# Fitting a nanobody to the toxin HicA

The site considered here on HicA, a toxin from the Parcubacteria group, posed a problem of mixed chemistry. Its strands presented arginines and histidines, while the neighbouring helices interspersed hydrocarbon side chains with hydroxyls and a carboxylate. Covering such a surface displaces water, so a binder has to match its shape while leaving the polar groups with partners.

Target sequence: MPKQKPLSGKEVIKIFESHGFQIKRSVGSHVRLTLFQDGNSYHITIPLHDELKKGTLHSIIKDFELSFGKEETNKWFFN

Starting nanobody: QVQLVESGGGLVQVGGSLRLSCVVSGSFSDLAVMGWYRQAPGKRREMVADISYDGDTDYAGSVKGRFTISRDNAKKTSYLQMNNVKPEDTGVYYCRLESMRLYWGQGTQVTVSS

The predicted pose of the binder on its target:
Amino acid sequence: MPKQKPLSGKEVIKIFESHGFQIKRSVGSHVRLTLFQDGNSYHITIPLHDELKKGTLHSIIKDFELSFGKEETNKWFFN
Amino acid sequence: QVQLVESGGGLVQVGGSLRLSCVVSGSFSDLAVMGWYRQAPGKRREMVADISYDGDTDYAGSVKGRFTISRDNAKKTSYLQMNNVKPEDTGVYYCRLESMRLYWGQGTQVTVSS
Repeated sequence: MPKQKPLSGKEVIKIFESHGFQIKRSVGSHVRLTLFQDGNSYHITIPLHDELKKGTLHSIIKDFELSFGKEETNKWFFN
Repeated sequence: QVQLVESGGGLVQVGGSLRLSCVVSGSFSDLAVMGWYRQAPGKRREMVADISYDGDTDYAGSVKGRFTISRDNAKKTSYLQMNNVKPEDTGVYYCRLESMRLYWGQGTQVTVSS
């Protein structure tokens, strides 16, 4: 089984930005990202931690996969 | 299919308290943000409060110290405790879920009377 990369909030934000998401605003220790595509908007909130908790990263990966599919998800989030 | 159902709206006297609830059904992101917006007649819908999945909150300046947002993730529910209400708090209150998509409830009326 491939294993999740240990990633920071900043690294995850850059992955989402490279896929068209833009920072909408920061709230506390969280960054809210938005993607506008084909008349739709997509939203995700990423905590700004130096090392994301495993469960939090799992939830982020699940949301990313819904947007970009398994192969792209494996490329960016798994070794 | 995400659905949001507000409850708890109604008539409240100036200086009184009211508690709004929003129950979310359907499948949504573990990272979803729950929030409350309001719209007074003739005005734009404005943010009142929101709360992240892990408890970080944000408030409009006009409600800080008077309103408290909270959530119960097990019940998929957010709450807005409205204390020391003012006439300016009158409006339709909408719950909002930010879960990859934005979802809105149908709204519940809050009327502050003197």

All structures were computed, so every effect on binding is a prediction rather than a measurement. Residues are numbered sequentially along each chain, not by an antibody convention.

In the starting model, the nanobody's CDR1 loop laid L31 against target I44, S59 and I60. CDR2 supplied salt bridges, from D50 to target R25 and R32 and from D58 to target R25. In CDR3, the backbone of M100 hydrogen-bonded to that of target H43. A script chose the mutations, and each variant was built on and compared with the incumbent, the best design so far.

## Variant 1: R96→S

The CDR3 mutation R96→S left predicted binding essentially unchanged. The arginine had sat near target K24, another positive charge. Serine removed that pairing but made no lasting contact, and binder L102 lost its packing against target H43. Any relief of repulsion may have been small or offset, and R96 stayed.

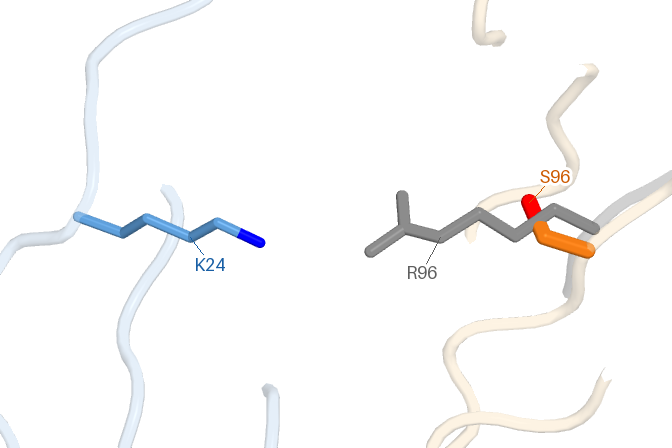
R96→S is shown near target K24, with the old side chain gray, the new one orange and the target residue blue. In every panel, a dashed line is a polar contact in that particular model; the discussion ignores those that don't recur across predictions.

## Variant 2: M100→K and L102→H

With M100→K and L102→H in CDR3, the design was far inferior by the score. Both original residues had contacted target H43, and M100 had also rested against target D63. The variant could not be placed reliably, so no new contacts explained the loss or singled out either mutation. Both were discarded.

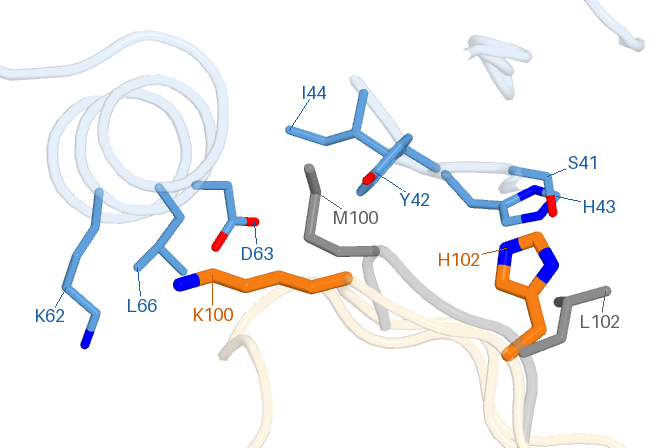
M100→K and L102→H are overlaid on the earlier pose, near target H43, D63 and L66.

## Variant 3: D54→N and M100→S

Combining D54→N in CDR2 with M100→S in CDR3 greatly reduced predicted binding. The first removed the charge from a hydrogen-bond partner of target H30, and the second shortened the side chain lying against target D63. Either could have mattered, but the modelled pose was too uncertain to say, and neither was kept.

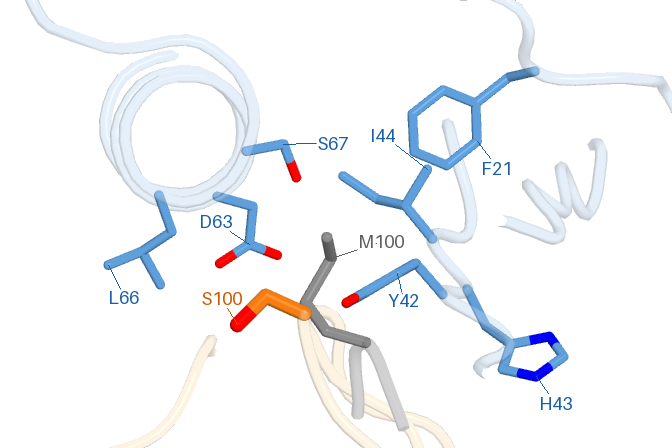
M100→S is shown with target F21, Y42, H43, I44, D63, L66 and S67.

## Variant 4: S29→M and Y53→N

The variant carrying S29→M in CDR1 and Y53→N in CDR2 was far inferior by the score. Binder S29 had hydrogen-bonded to target D63, a role methionine's side chain cannot fill, while Y53 had only grazed target H30, P47 and T56. No dependable pose emerged to clarify the cause, and the incumbent stood.

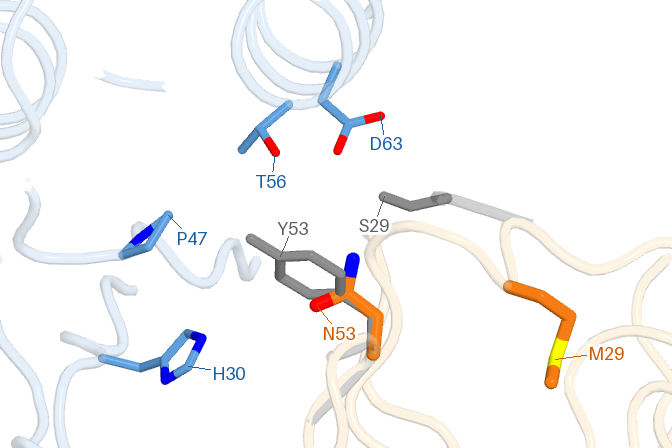
S29→M and Y53→N are overlaid on the earlier pose, with target H30, P47, T56 and D63.

## Variant 5: R101→Y

Predicted binding was about the same after R101→Y in CDR3. Tyrosine gave up arginine's hydrogen bond to target N40 but still lay against target Y42. This suggested that a large side chain could serve here without the charge or the bond. The starting design remained the incumbent.

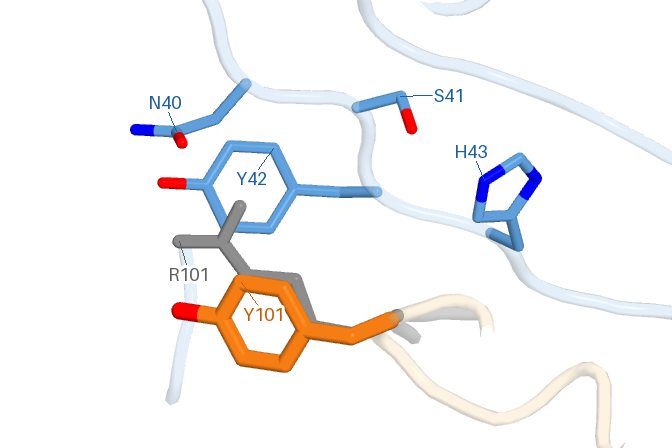
R101→Y is shown beside target N40, S41, Y42 and H43.

## Variant 6: Y53→W

Y53→W in CDR2 improved predicted binding. Where tyrosine had merely brushed the surface, tryptophan settled against target P47 and T56, although binder S52 lost its packing against target H30. The larger ring system probably bridged a gap, and proline rings are good partners for aromatic faces. This variant became the incumbent.

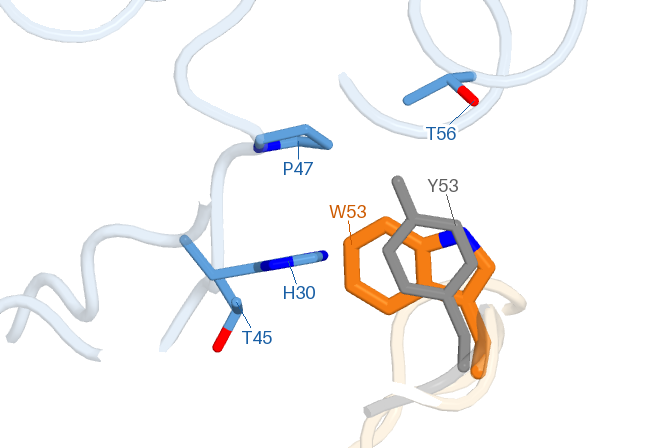
Y53→W is shown with target H30, T45, P47 and T56.

## Variant 7: D54→G

After D54→G in CDR2, predicted binding was sharply reduced. Aspartate had both hydrogen-bonded to and packed against target H30, whereas the glycine variant had no trustworthy pose. Removing the side chain may have cost a polar anchor, loosened the loop, or both. D54 was retained.

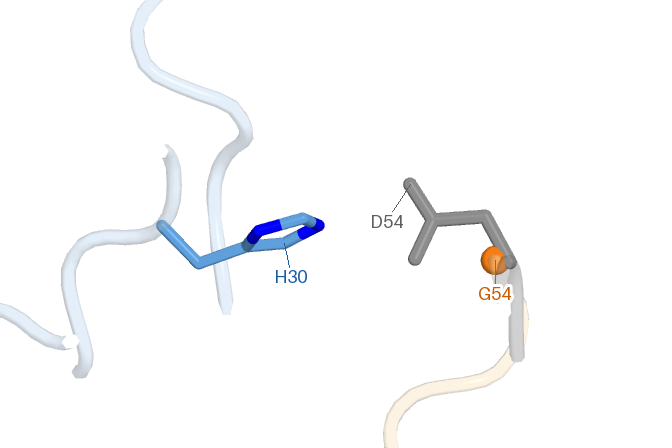
D54→G is overlaid on the earlier pose beside target H30.

## Variant 8: S52→T

The CDR2 mutation S52→T proved superior by the score and was carried forward. Serine had scarcely reached target H30, but threonine, with one more methyl group, packed against it. Binder W53 also met that histidine, and binder E98 gained a salt bridge to target R32. These gains apparently outweighed binder R96 approaching the same arginine and binder D58 slipping off target V27.

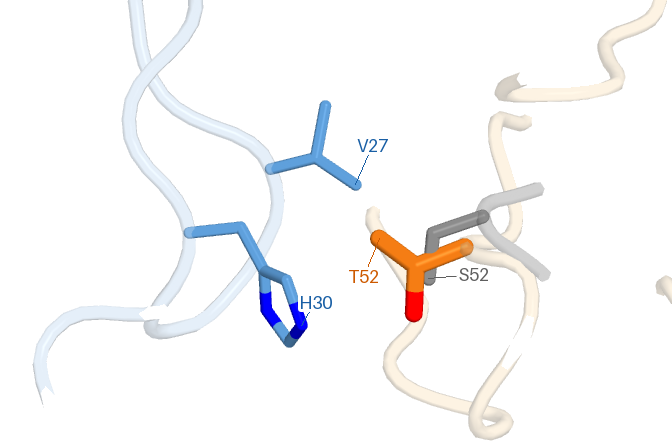
S52→T is shown with target V27 and H30.

## Variant 9: L31→I and M100→Y

Together, L31→I in CDR1 and M100→Y in CDR3 greatly improved predicted binding, and both entered the incumbent. Isoleucine kept leucine's contacts with target I44, S59 and I60 and added T56. Tyrosine preserved the backbone bond to target H43 and the packing against D63, while reaching target F21, Y42, L66 and S67 and hydrogen-bonding to the last.

A ring tipped with a hydroxyl plausibly suited this oily patch and its polar rim, although the credit could not be divided between the mutations. The gain came even as binder S29 lost its hydrogen bond to target D63, and binder D30 lost its polar links to target S59 and K62.

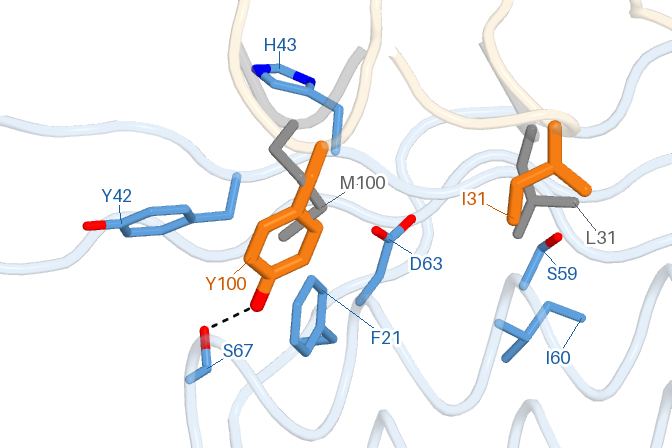
L31→I and M100→Y are shown with target F21, Y42, H43, S59, I60, D63 and S67.

## Variant 10: R101→A

R101→A in CDR3 was inferior by the score and was dropped. Arginine had bonded to target N40 and leaned on Y42, whereas alanine hardly reached target S41 and Y42. Since tyrosine had earlier been tolerated without the hydrogen bond, lost packing was the likelier explanation.

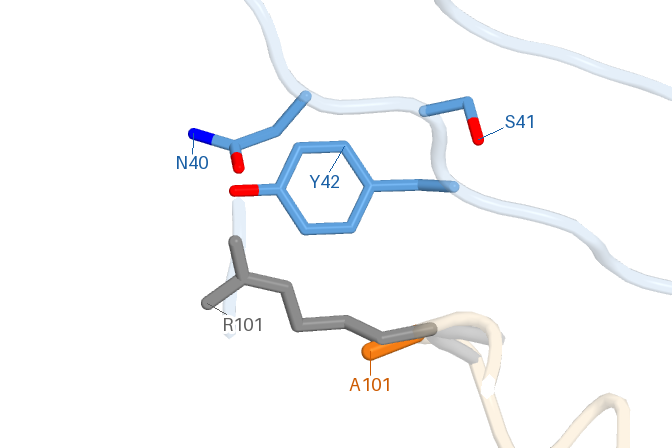
R101→A is shown beside target N40, S41 and Y42.

## Variant 11: D30→S

With D30→S in CDR1, predicted binding was effectively unchanged. By this stage the aspartate only skimmed target S59, and serine formed a hydrogen bond to it. Such a bond may do little more than replace one with water. The incumbent kept D30.

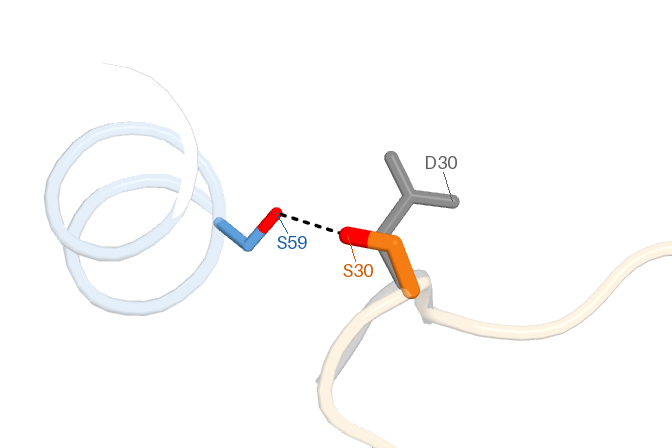
D30→S is shown next to target S59.

## Variant 12: R101→T and L102→F

Pairing R101→T with L102→F in CDR3 greatly reduced predicted binding. Threonine still touched target Y42 but lost the bond to N40, and phenylalanine lay against target H43 as leucine had. Elsewhere some packing was gained, while binder R96 drew near the like-charged target R32. These shifts did not clearly explain so large a loss, and neither mutation was adopted.

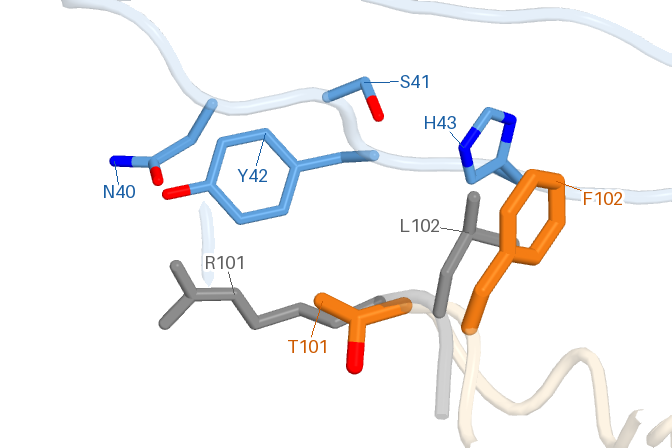
R101→T and L102→F are shown with target N40, S41, Y42 and H43.

## Variant 13: I31→H

The CDR1 mutation I31→H reduced predicted binding. Histidine kept contact with target I44, S59 and I60 and hydrogen-bonded to D63, but no longer packed against T56. A flat, polar ring probably fitted between the target's isoleucines less well than a branched hydrocarbon, and I31 stayed.

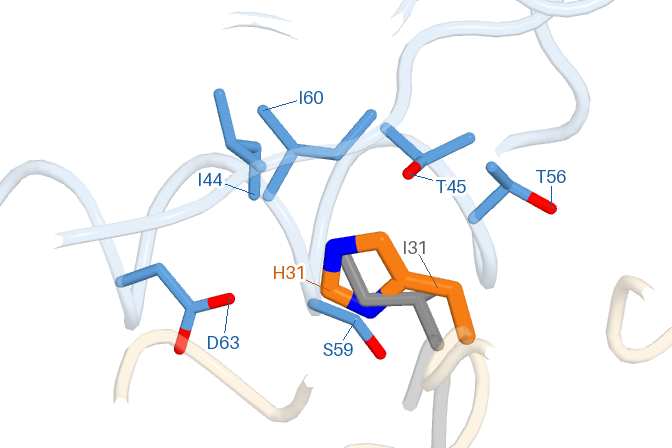
I31→H is shown among target I44, T45, T56, S59, I60 and D63.

## Variant 14: I31→S

At the same position, I31→S was far inferior by the score. Serine hydrogen-bonded to target S59 but surrendered all the packing against target I44, T56, S59 and I60. Read alongside histidine, this suggested that the penalty grew as nonpolar contact disappeared, and that a hydrogen bond did not repay it. The incumbent was retained.

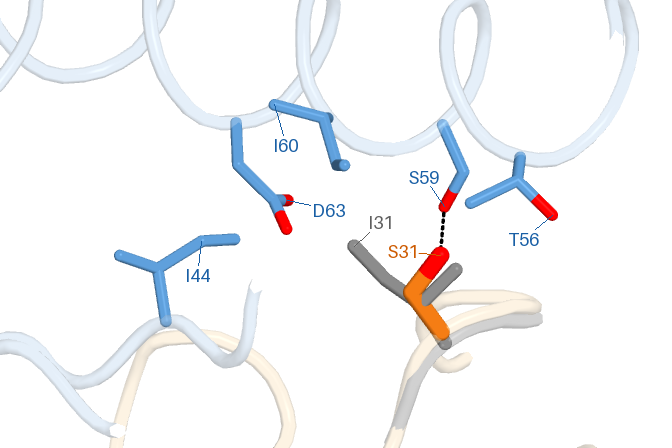
I31→S is shown among target I44, T56, S59, I60 and D63.

## Variant 15: D56→I and E98→T

Predicted binding was improved by D56→I in CDR2 together with E98→T in CDR3. Isoleucine lost aspartate's hydrogen bond to target H30 but stayed against that ring and reached target V27, while binder D54 also packed against H30. Threonine touched target H43 as glutamate had. Added nonpolar contact or a lower cost of burying charge could have helped, but neither mutation was tested alone. Both were carried forward.

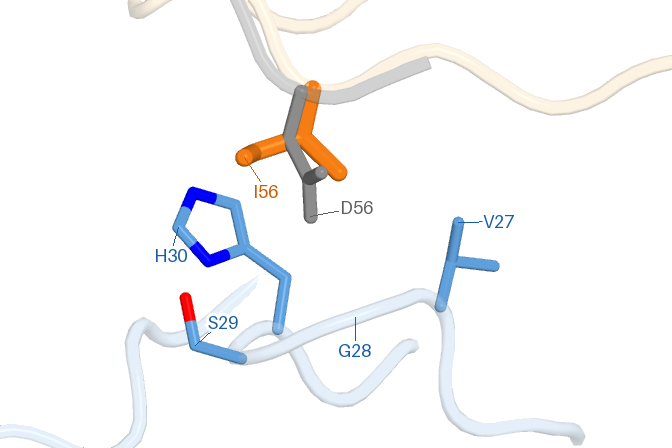
D56→I is shown with target V27, G28, S29 and H30.

## Variant 16: D30→S and Y100→G

The combination of D30→S in CDR1 and Y100→G in CDR3 was far inferior by the score and was rejected. Serine again bonded to target S59. Glycine kept the backbone bond to target H43 but lost the contacts with target F21, Y42, D63, L66 and S67. Because D30→S alone had been neutral in an earlier incumbent, the missing tyrosine side chain was the probable cause.

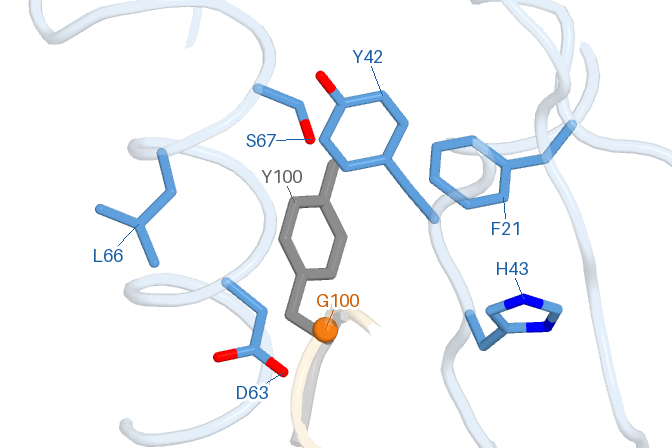
Y100→G is shown with target F21, Y42, H43, D63, L66 and S67.

## The final design

Variant 15 was the best overall, far superior to the start by the score. It carried L31→I, S52→T, Y53→W, D56→I, E98→T and M100→Y, and its interface was modelled with confidence.

Final sequence: QVQLVESGGGLVQVGGSLRLSCVVSGSFSDIAVMGWYRQAPGKRREMVADITWDGITDYAGSVKGRFTISRDNAKKTSYLQMNNVKPEDTGVYYCRLTSYRLYWGQGTQVTVSS

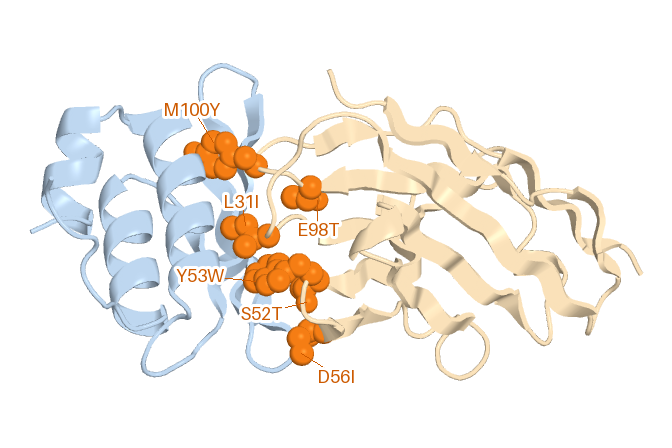
The final complex is shown with the target pale blue, the binder pale orange and the side chains that differ from the start as orange spheres.

## What this target asked of a binder

The predictions favored two packing anchors: a branched hydrocarbon at binder position 31, against target I44 and I60, and tyrosine at position 100, reaching target F21, Y42 and L66 while its backbone paired with H43. Next door, position 101 did best with a large side chain against target Y42.

Around target H30, the favored CDR2 combined threonine at 52, a hydrogen-bonding aspartate at 54 and isoleucine at 56, with the broad ring of W53 finally resting on target T45 and P47. Binder D50 and D58 kept their salt bridges to the target's arginines, although their importance was never tested.

The predictions argued against cutting back the side chains at binder positions 54, 100 and 101, and against trading the nonpolar packing at position 31 for a hydrogen bond.